# Nanobody mutations at the interface with a transcriptional regulator

The target, a transcriptional regulator: MDIKDLTKVESQLMQVLWKLERAFVKEIINELPEPKPAYSTVSTIIRILENKGVIGYEAFGKTHRYYPLITREEYMRHEADKFLGSYFSNSVQDMFSFFVREKKIDLKDAEQLLRMIDKIKD

The starting nanobody, numbered sequentially along its chain: QVQLQESGGGLVQAGGSLRLSCTTSGFTFSRYLMSWFRQAPGEEREFVGEISSDGKNARYADSVKGRFTISRDNAKNTFYLQMNSLKTEDTAVYYCARRSPFRPAHNLANYDPWGQGTQVTVSS

Folding the sequences together gives this model.
């Protein structure tokens, strides 16, 4: 499985790791919503993420403290690109038009975004 | 046009230290994970270590943990391998390689490009 296709549980674990920066499995579980998954389930998913190069670890005897190798910004950029590709043919204009039509962006928000774009061009 | 070039290899005595550099061009260095691999004669390429795109975290093969340290300088498009407490078993050609954060590490086809390699020889 490519890193771009994190499962829901994998994404939850990564959100916890980006928040904590470094954590043992017990600390990760403590931050997960109820009902909490079993330790063995989290540990298995952690090893999959480690094998894929998504996370690294520091050893403390037989236990490991895990940390992200993929940054939250990299994941956010990837998800945004996937969203654009899947629904808007990689067109930011089409995405923006859709959000305006669906009233997800009002006129004040649209005007503010246009000012931000003009500032980049200058 | 994407290029990686290793340097800093050479002959060193067992127990000694050596620092390798990989200078890059032709891509946005700060968006990629960067890795070191090594290959001894007659063997497959072996993962050595990898550093996150922001330089904050790295992972290492078990055989080098505690002895090798990877760092990067995104302003100079360069990353480094500091090798300490060298052993004769560390003798190999060392390669730098680029990995996209969206490609898993366990498949060598996900590393592109590779450098040309630099020889490290550890004498007893």
């Amino acid at each position: 499985m490519d890193i771009k296709d994190l499962t829901k549980v994998e994404s939850q674990l990564m959100q916890v790791l980006w928040k904590l920066e470094r954590a043992f499995v017990k600390e990760i579980i403590n931050e997960l919503p109820e009902p909490k998954p079993a330790y063995s389930t989290v540990s298995t998913i952690i090893r999959i993420l480690e094998n894929k190069g998504v996370i690294g670890y520091e050893a403390f005897g037989k236990t490991h403290r895990y940390y992200p190798l993929i940054t939250r910004e990299e994941y956010m950029r990837h998800e945004a690109d996937k969203f654009l590709g899947s629904y808007f043919s990689n067109s930011v204009q089409d995405m923006f038009s859709f959000f305006v039509r669906e009233k997800k962006i009002d006129l004040k928000d649209a005007e503010q975004l246009l000012r931000m774009i003009d500032k980049i061009k200058d | 046009q994407v290029q990686l070039q290793e340097s800093g290899g050479g002959l060193v005595q067992a127990g000694g230290s050596l620092r390798l550099s990989c200078t890059t061009s032709g891509f946005t260095f700060s968006r990629y994970l960067m890795s070191w691999f090594r290959q001894a004669p007659g063997e497959e390429r072996e993962f050595v270590g990898e550093i996150s795109s922001d330089g904050k975290n790295a992972r290492y093969a078990d055989s080098v943990k505690g002895r090798f340290t990877i760092s990067r300088d995104n302003a100079k498009n360069t990353f480094y391998l500091q090798m300490n407490s060298l052993k004769t078993e560390d003798t190999a050609v060392y390669y730098c390689a680029r990995r996209s954060p969206f490609r898993p590490a366990h498949n060598l086809a996900n590393y592109d490009p590779w450098g040309q390699g630099t020889q490290v020889t550890v004498s007893s």

All structures were computed, and every statement about binding is a prediction from a modelled interface, not a measurement.

## CDR3 and CDR2 against the target's 69–78 segment and Lys52–Gly53

P101M, in CDR3, was predicted to impair binding. The nanobody's Pro101 had rested against target Ile70 and Glu74, whereas methionine only grazed Glu74. The pose shifted, bringing new contacts with target Leu69 and Ile3 but breaking others, including the backbone hydrogen bond between nanobody Ala105 and target Lys52. Proline's rigidity may help position the loop. The starting design remained the running best.

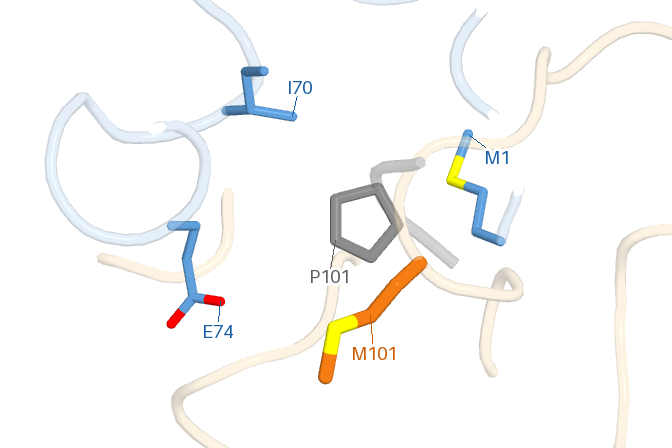
P101M near target Met1, Ile70 and Glu74, with the old side chain in gray, the new one in orange and target residues in blue. Dashes in these pictures mark polar contacts in a single prediction; the text follows the consensus of the predictions, so the two can differ.

With S52T, in CDR2, the modelled interface deteriorated sharply. Ser52 had lain against target Leu69, and the mutant could not be placed reliably. Threonine keeps the hydroxyl but adds a methyl group close to the backbone, for which there may have been little room.

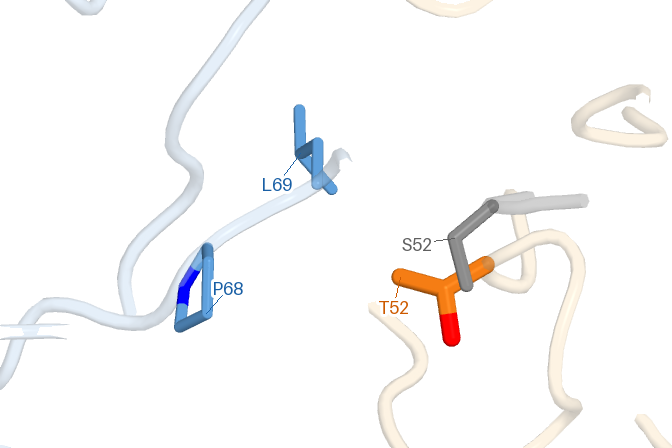
S52T beside target Pro68 and Leu69.

The CDR3 mutation R103Y left predicted binding essentially unchanged and was not retained. Arginine had only brushed target Ile3 and Lys52, and tyrosine settled against target Asp2 instead. This exchange suggested that neither side chain contributed much.

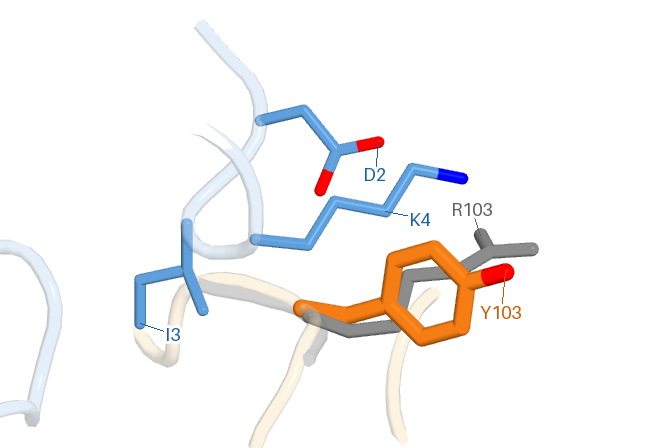
R103Y alongside target Asp2, Ile3 and Lys4.

Together, R99Y and A105T in CDR3 were predicted to impair binding severely. Arg99 had donated a hydrogen bond to the backbone of target Gly53, next to the backbone pairing of nanobody Ala105 with target Lys52. Either replacement might have disturbed this arrangement, but the mutant had no dependable pose and the effects could not be separated.

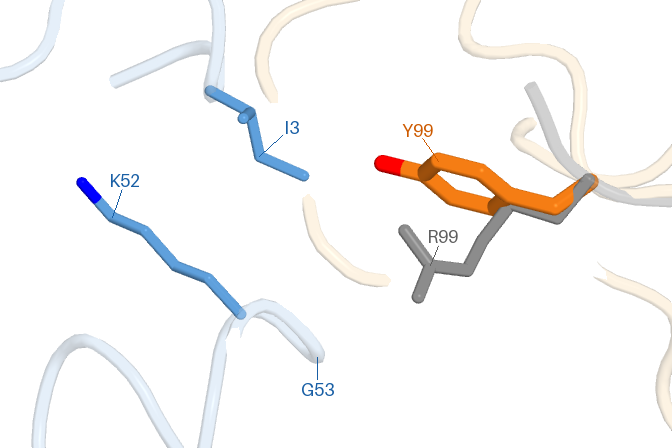
R99Y overlaid on the earlier design's pose, with target Ile3, Lys52 and Gly53.

S52V, in CDR2, caused a large deterioration of the modelled interface. The mutant's placement was uncertain, leaving the fate of serine's contact with target Leu69 unknown. Valine is shaped like threonine but is nonpolar, so their similar outcomes pointed to branched bulk more than polarity.

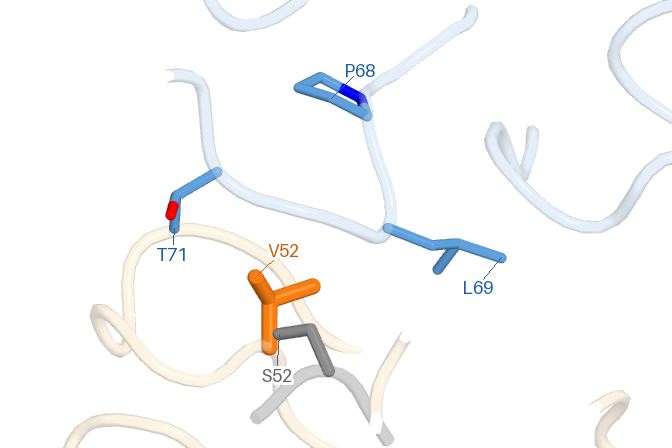
S52V near target Pro68, Leu69 and Thr71.

The mutant combining D54T in CDR2 with R99A in CDR3 was predicted to bind far less well. Asp54 had contacted target Thr71, and Arg99 had both touched and hydrogen-bonded to target Gly53. No trustworthy pose emerged. Alanine cannot supply arginine's side-chain hydrogen bond, a plausible cost, although D54T may also have contributed.

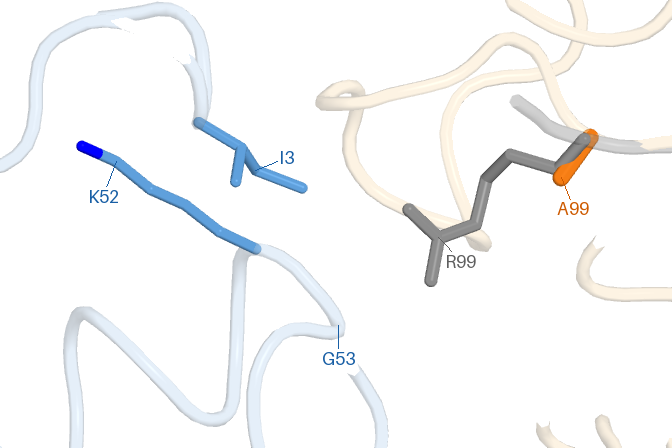
R99A superimposed on the earlier design's pose, beside target Ile3, Lys52 and Gly53.

When F102Q and A105W were introduced into CDR3, the modelled interface deteriorated greatly. Phe102 had leaned on Glu74 and His78 in a target helix, while Ala105 lay close enough to target Lys52 to pair backbones. Losing the aromatic surface or crowding that pairing with tryptophan could each have been responsible, but the mutant gave no reliable structure to examine.

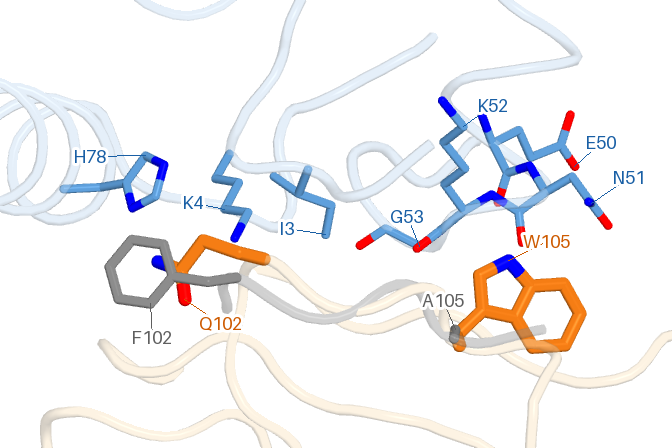
F102Q and A105W laid onto the earlier design's pose, among target residues including Ile3, Lys52, Gly53 and His78.

S52I, in CDR2, was predicted to impair binding. Isoleucine preserved the contact with target Leu69, but nanobody Leu33 parted from target Ile70, and nanobody Arg99 lost its hydrogen bond and packing with target Gly53. A branched side chain apparently fitted only at the expense of other contacts. Why it cost less than the smaller threonine and valine was unclear.

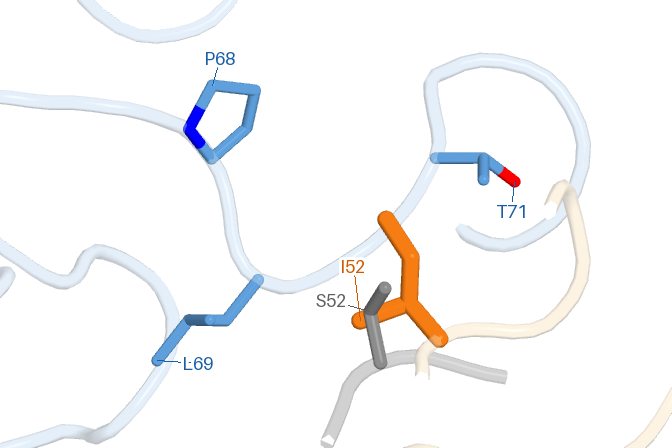
S52I next to target Pro68, Leu69 and Thr71.

At the neighbouring CDR2 position, S53V made the modelled interface deteriorate. Ser53 had hydrogen-bonded to target Glu74, and valine has no hydroxyl to offer a carboxylate. Loss of that bond was a likely cause, though the mutant's pose remained unresolved.

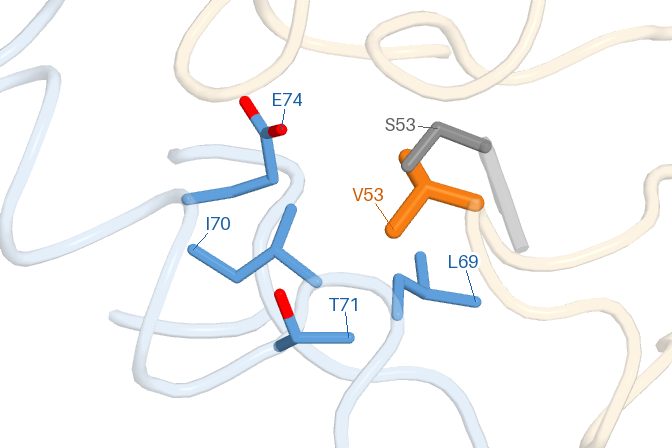
S53V with target Leu69, Ile70, Thr71 and Glu74.

N107D, in CDR3, was predicted to impair binding. Neither asparagine nor aspartate touched the target consistently, yet nanobody Pro101 lost its contacts with target Ile70 and Glu74, and nanobody Ala105 lost its bond to target Lys52. The added charge may have acted indirectly by altering the loop's conformation. The running best was still the starting design.

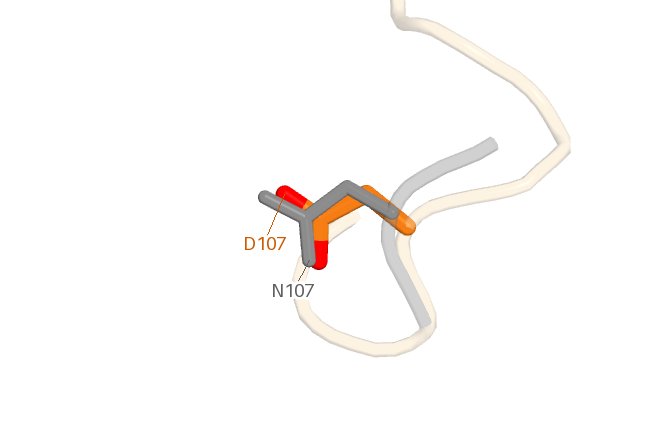
N107D, with no target residue near enough to be drawn.

## Contacts around the target's N-terminus, Leu69 and Arg77

P104Y, in CDR3, was predicted to improve binding, and this mutant became the running best. Proline had contacted only target Asp2. Tyrosine hydrogen-bonded to the backbone of target Met1 and Asp2 and lay against both, as well as Lys52 and Val54. Nanobody Phe102 also gained contact with target Ile3. The larger ring appeared to bridge the target's N-terminal loop and the region around Val54, a span beyond proline's reach.

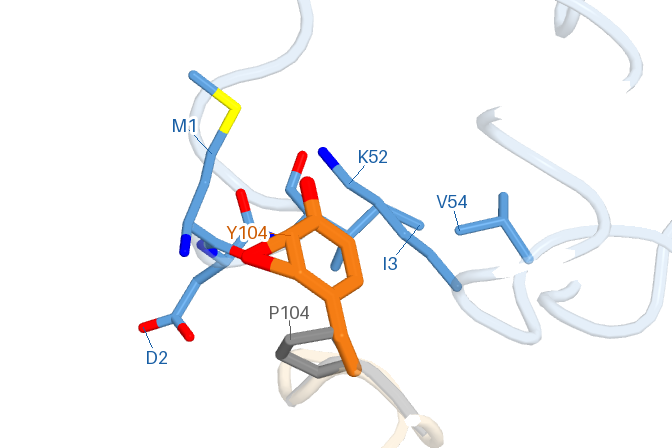
P104Y among target Met1, Asp2, Ile3, Lys52 and Val54.

Adding R31N in CDR1 and S52G in CDR2 improved the modelled interface, and both were carried forward with P104Y. Arg31 had sat against the like-charged target Arg77, whereas asparagine only skimmed target Glu74. Gly52 kept little of serine's contact with target Leu69, which nanobody Glu50 now met. Nanobody Asp62 formed a hydrogen bond to target Tyr57 and nanobody Lys65 came to rest on the same residue, while nanobody Asp54 left target Thr71.

Relief of charge repulsion could explain the gain. So could closer seating around Leu69, which would agree with the poor showing of larger residues at position 52. Neither mutation was tested alone.

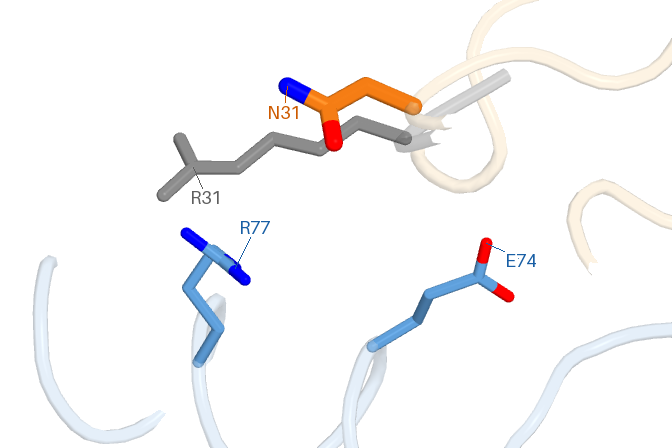
R31N near target Glu74 and Arg77.

Y104K, in CDR3, was predicted to impair binding substantially. In the running best, Tyr104 now lay among target Asp2, Ile3, Leu6, Lys52 and Val54. Lysine retained Asp2, Ile3 and Lys52 but lost the hydrophobic Leu6 and Val54, and nanobody Arg99 no longer pressed against target Gly53. A flexible, charged chain was probably a poor substitute for a ring here, particularly beside the positive target Lys52.

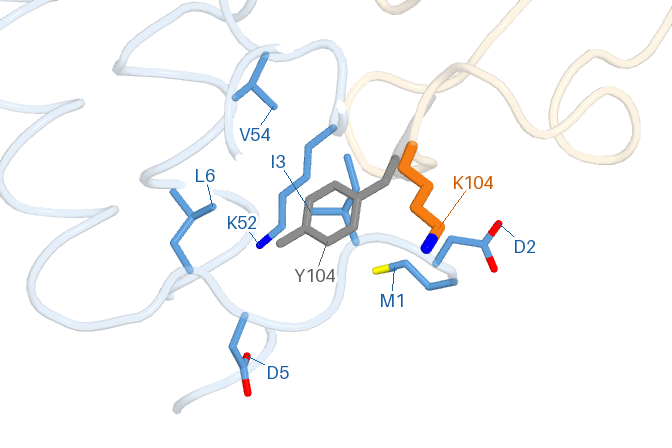
Y104K amid target residues including Asp2, Ile3, Leu6, Lys52 and Val54.

With the CDR3 pair Y104S and H106R, the modelled interface held roughly steady, and the running best was kept. Serine traded tyrosine's packing for a hydrogen bond to the backbone of target Met1, while Arg106 touched target Asn51 as histidine had. The new bond or the arginine may have offset the missing ring, but the contacts did not establish which.

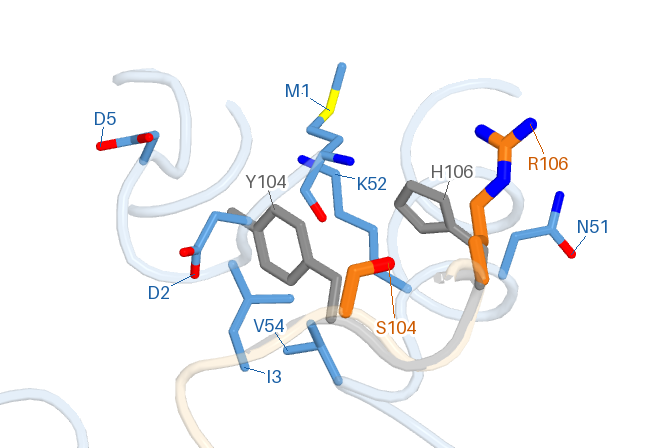
Y104S and H106R with target residues including Met1, Asp2, Asn51 and Lys52.

Y104W was predicted to improve binding greatly and was adopted into the running best. Like tyrosine, tryptophan contacted target Leu6, Lys52 and Val54, but it lay along Lys4 and Asp5 instead of Asp2 and Ile3. Nanobody Phe102 gained a backbone-to-backbone hydrogen bond with target Lys4 and contacts with target Leu6 and Ile70, while nanobody Leu33 lost Ile70. The broad indole probably fitted this partly hydrophobic site better and helped align the target's N-terminal loop with CDR3.

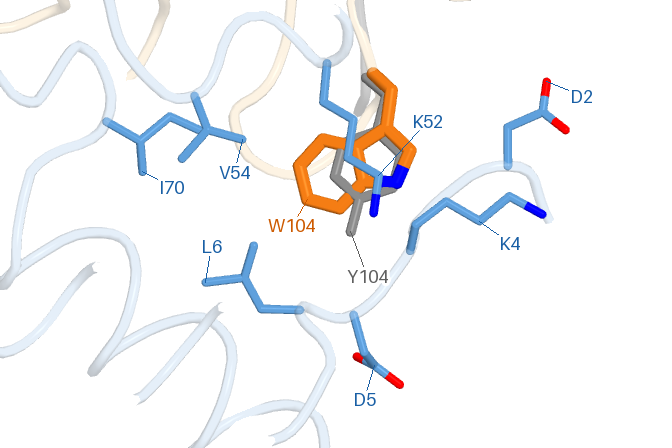
Y104W surrounded by target Asp2, Lys4, Asp5, Leu6, Lys52, Val54 and Ile70.

## The interface as a whole

The best design overall carried R31N, S52G and P104W relative to the start. Its interface was modelled with confidence, and it was predicted to bind far better than the starting nanobody.

Final sequence: QVQLQESGGGLVQAGGSLRLSCTTSGFTFSNYLMSWFRQAPGEEREFVGEIGSDGKNARYADSVKGRFTISRDNAKNTFYLQMNSLKTEDTAVYYCARRSPFRWAHNLANYDPWGQGTQVTVSS

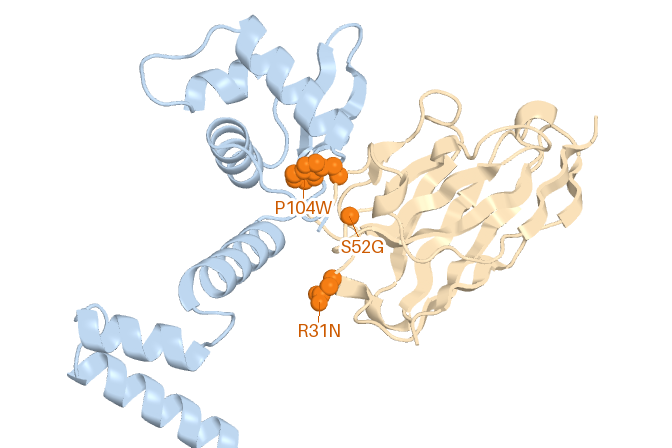
The final complex, with the target in pale blue, the nanobody in pale orange and side chains that differ from the start as orange spheres.

Against this target, the predictions favored a CDR3 with a large aromatic residue at position 104, best of all tryptophan, lying between the target's N-terminal loop and its Lys52 and Val54. They also favored keeping the rigid Pro101 against target Ile70 and Glu74. The aromatic Phe102 covered target Leu6, Ile70, Tyr75 and His78, while Arg99 and the small Ala105 bonded to the target backbone at Gly53 and Lys52, respectively. The case for keeping these three was less direct, since they were changed only in double mutants.

In CDR2, the predictions favored serine at 53 as a hydrogen-bond donor to target Glu74, and a minimal residue at 52 beside target Leu69. Glycine there was favored jointly with a neutral residue at CDR1 position 31. In the final model, nanobody Leu33, Glu50 and Arg59 gathered around target Leu69, Asn57 bonded to target Arg22 and Pro68, Ala58 to target Tyr67, and framework Lys65 to target Tyr57, although none of these positions was varied.

The predictions argued against branched side chains at nanobody positions 52 and 53, methionine at 101, lysine at 104 and aspartate at 107, and, more tentatively, against a positive charge facing target Arg77.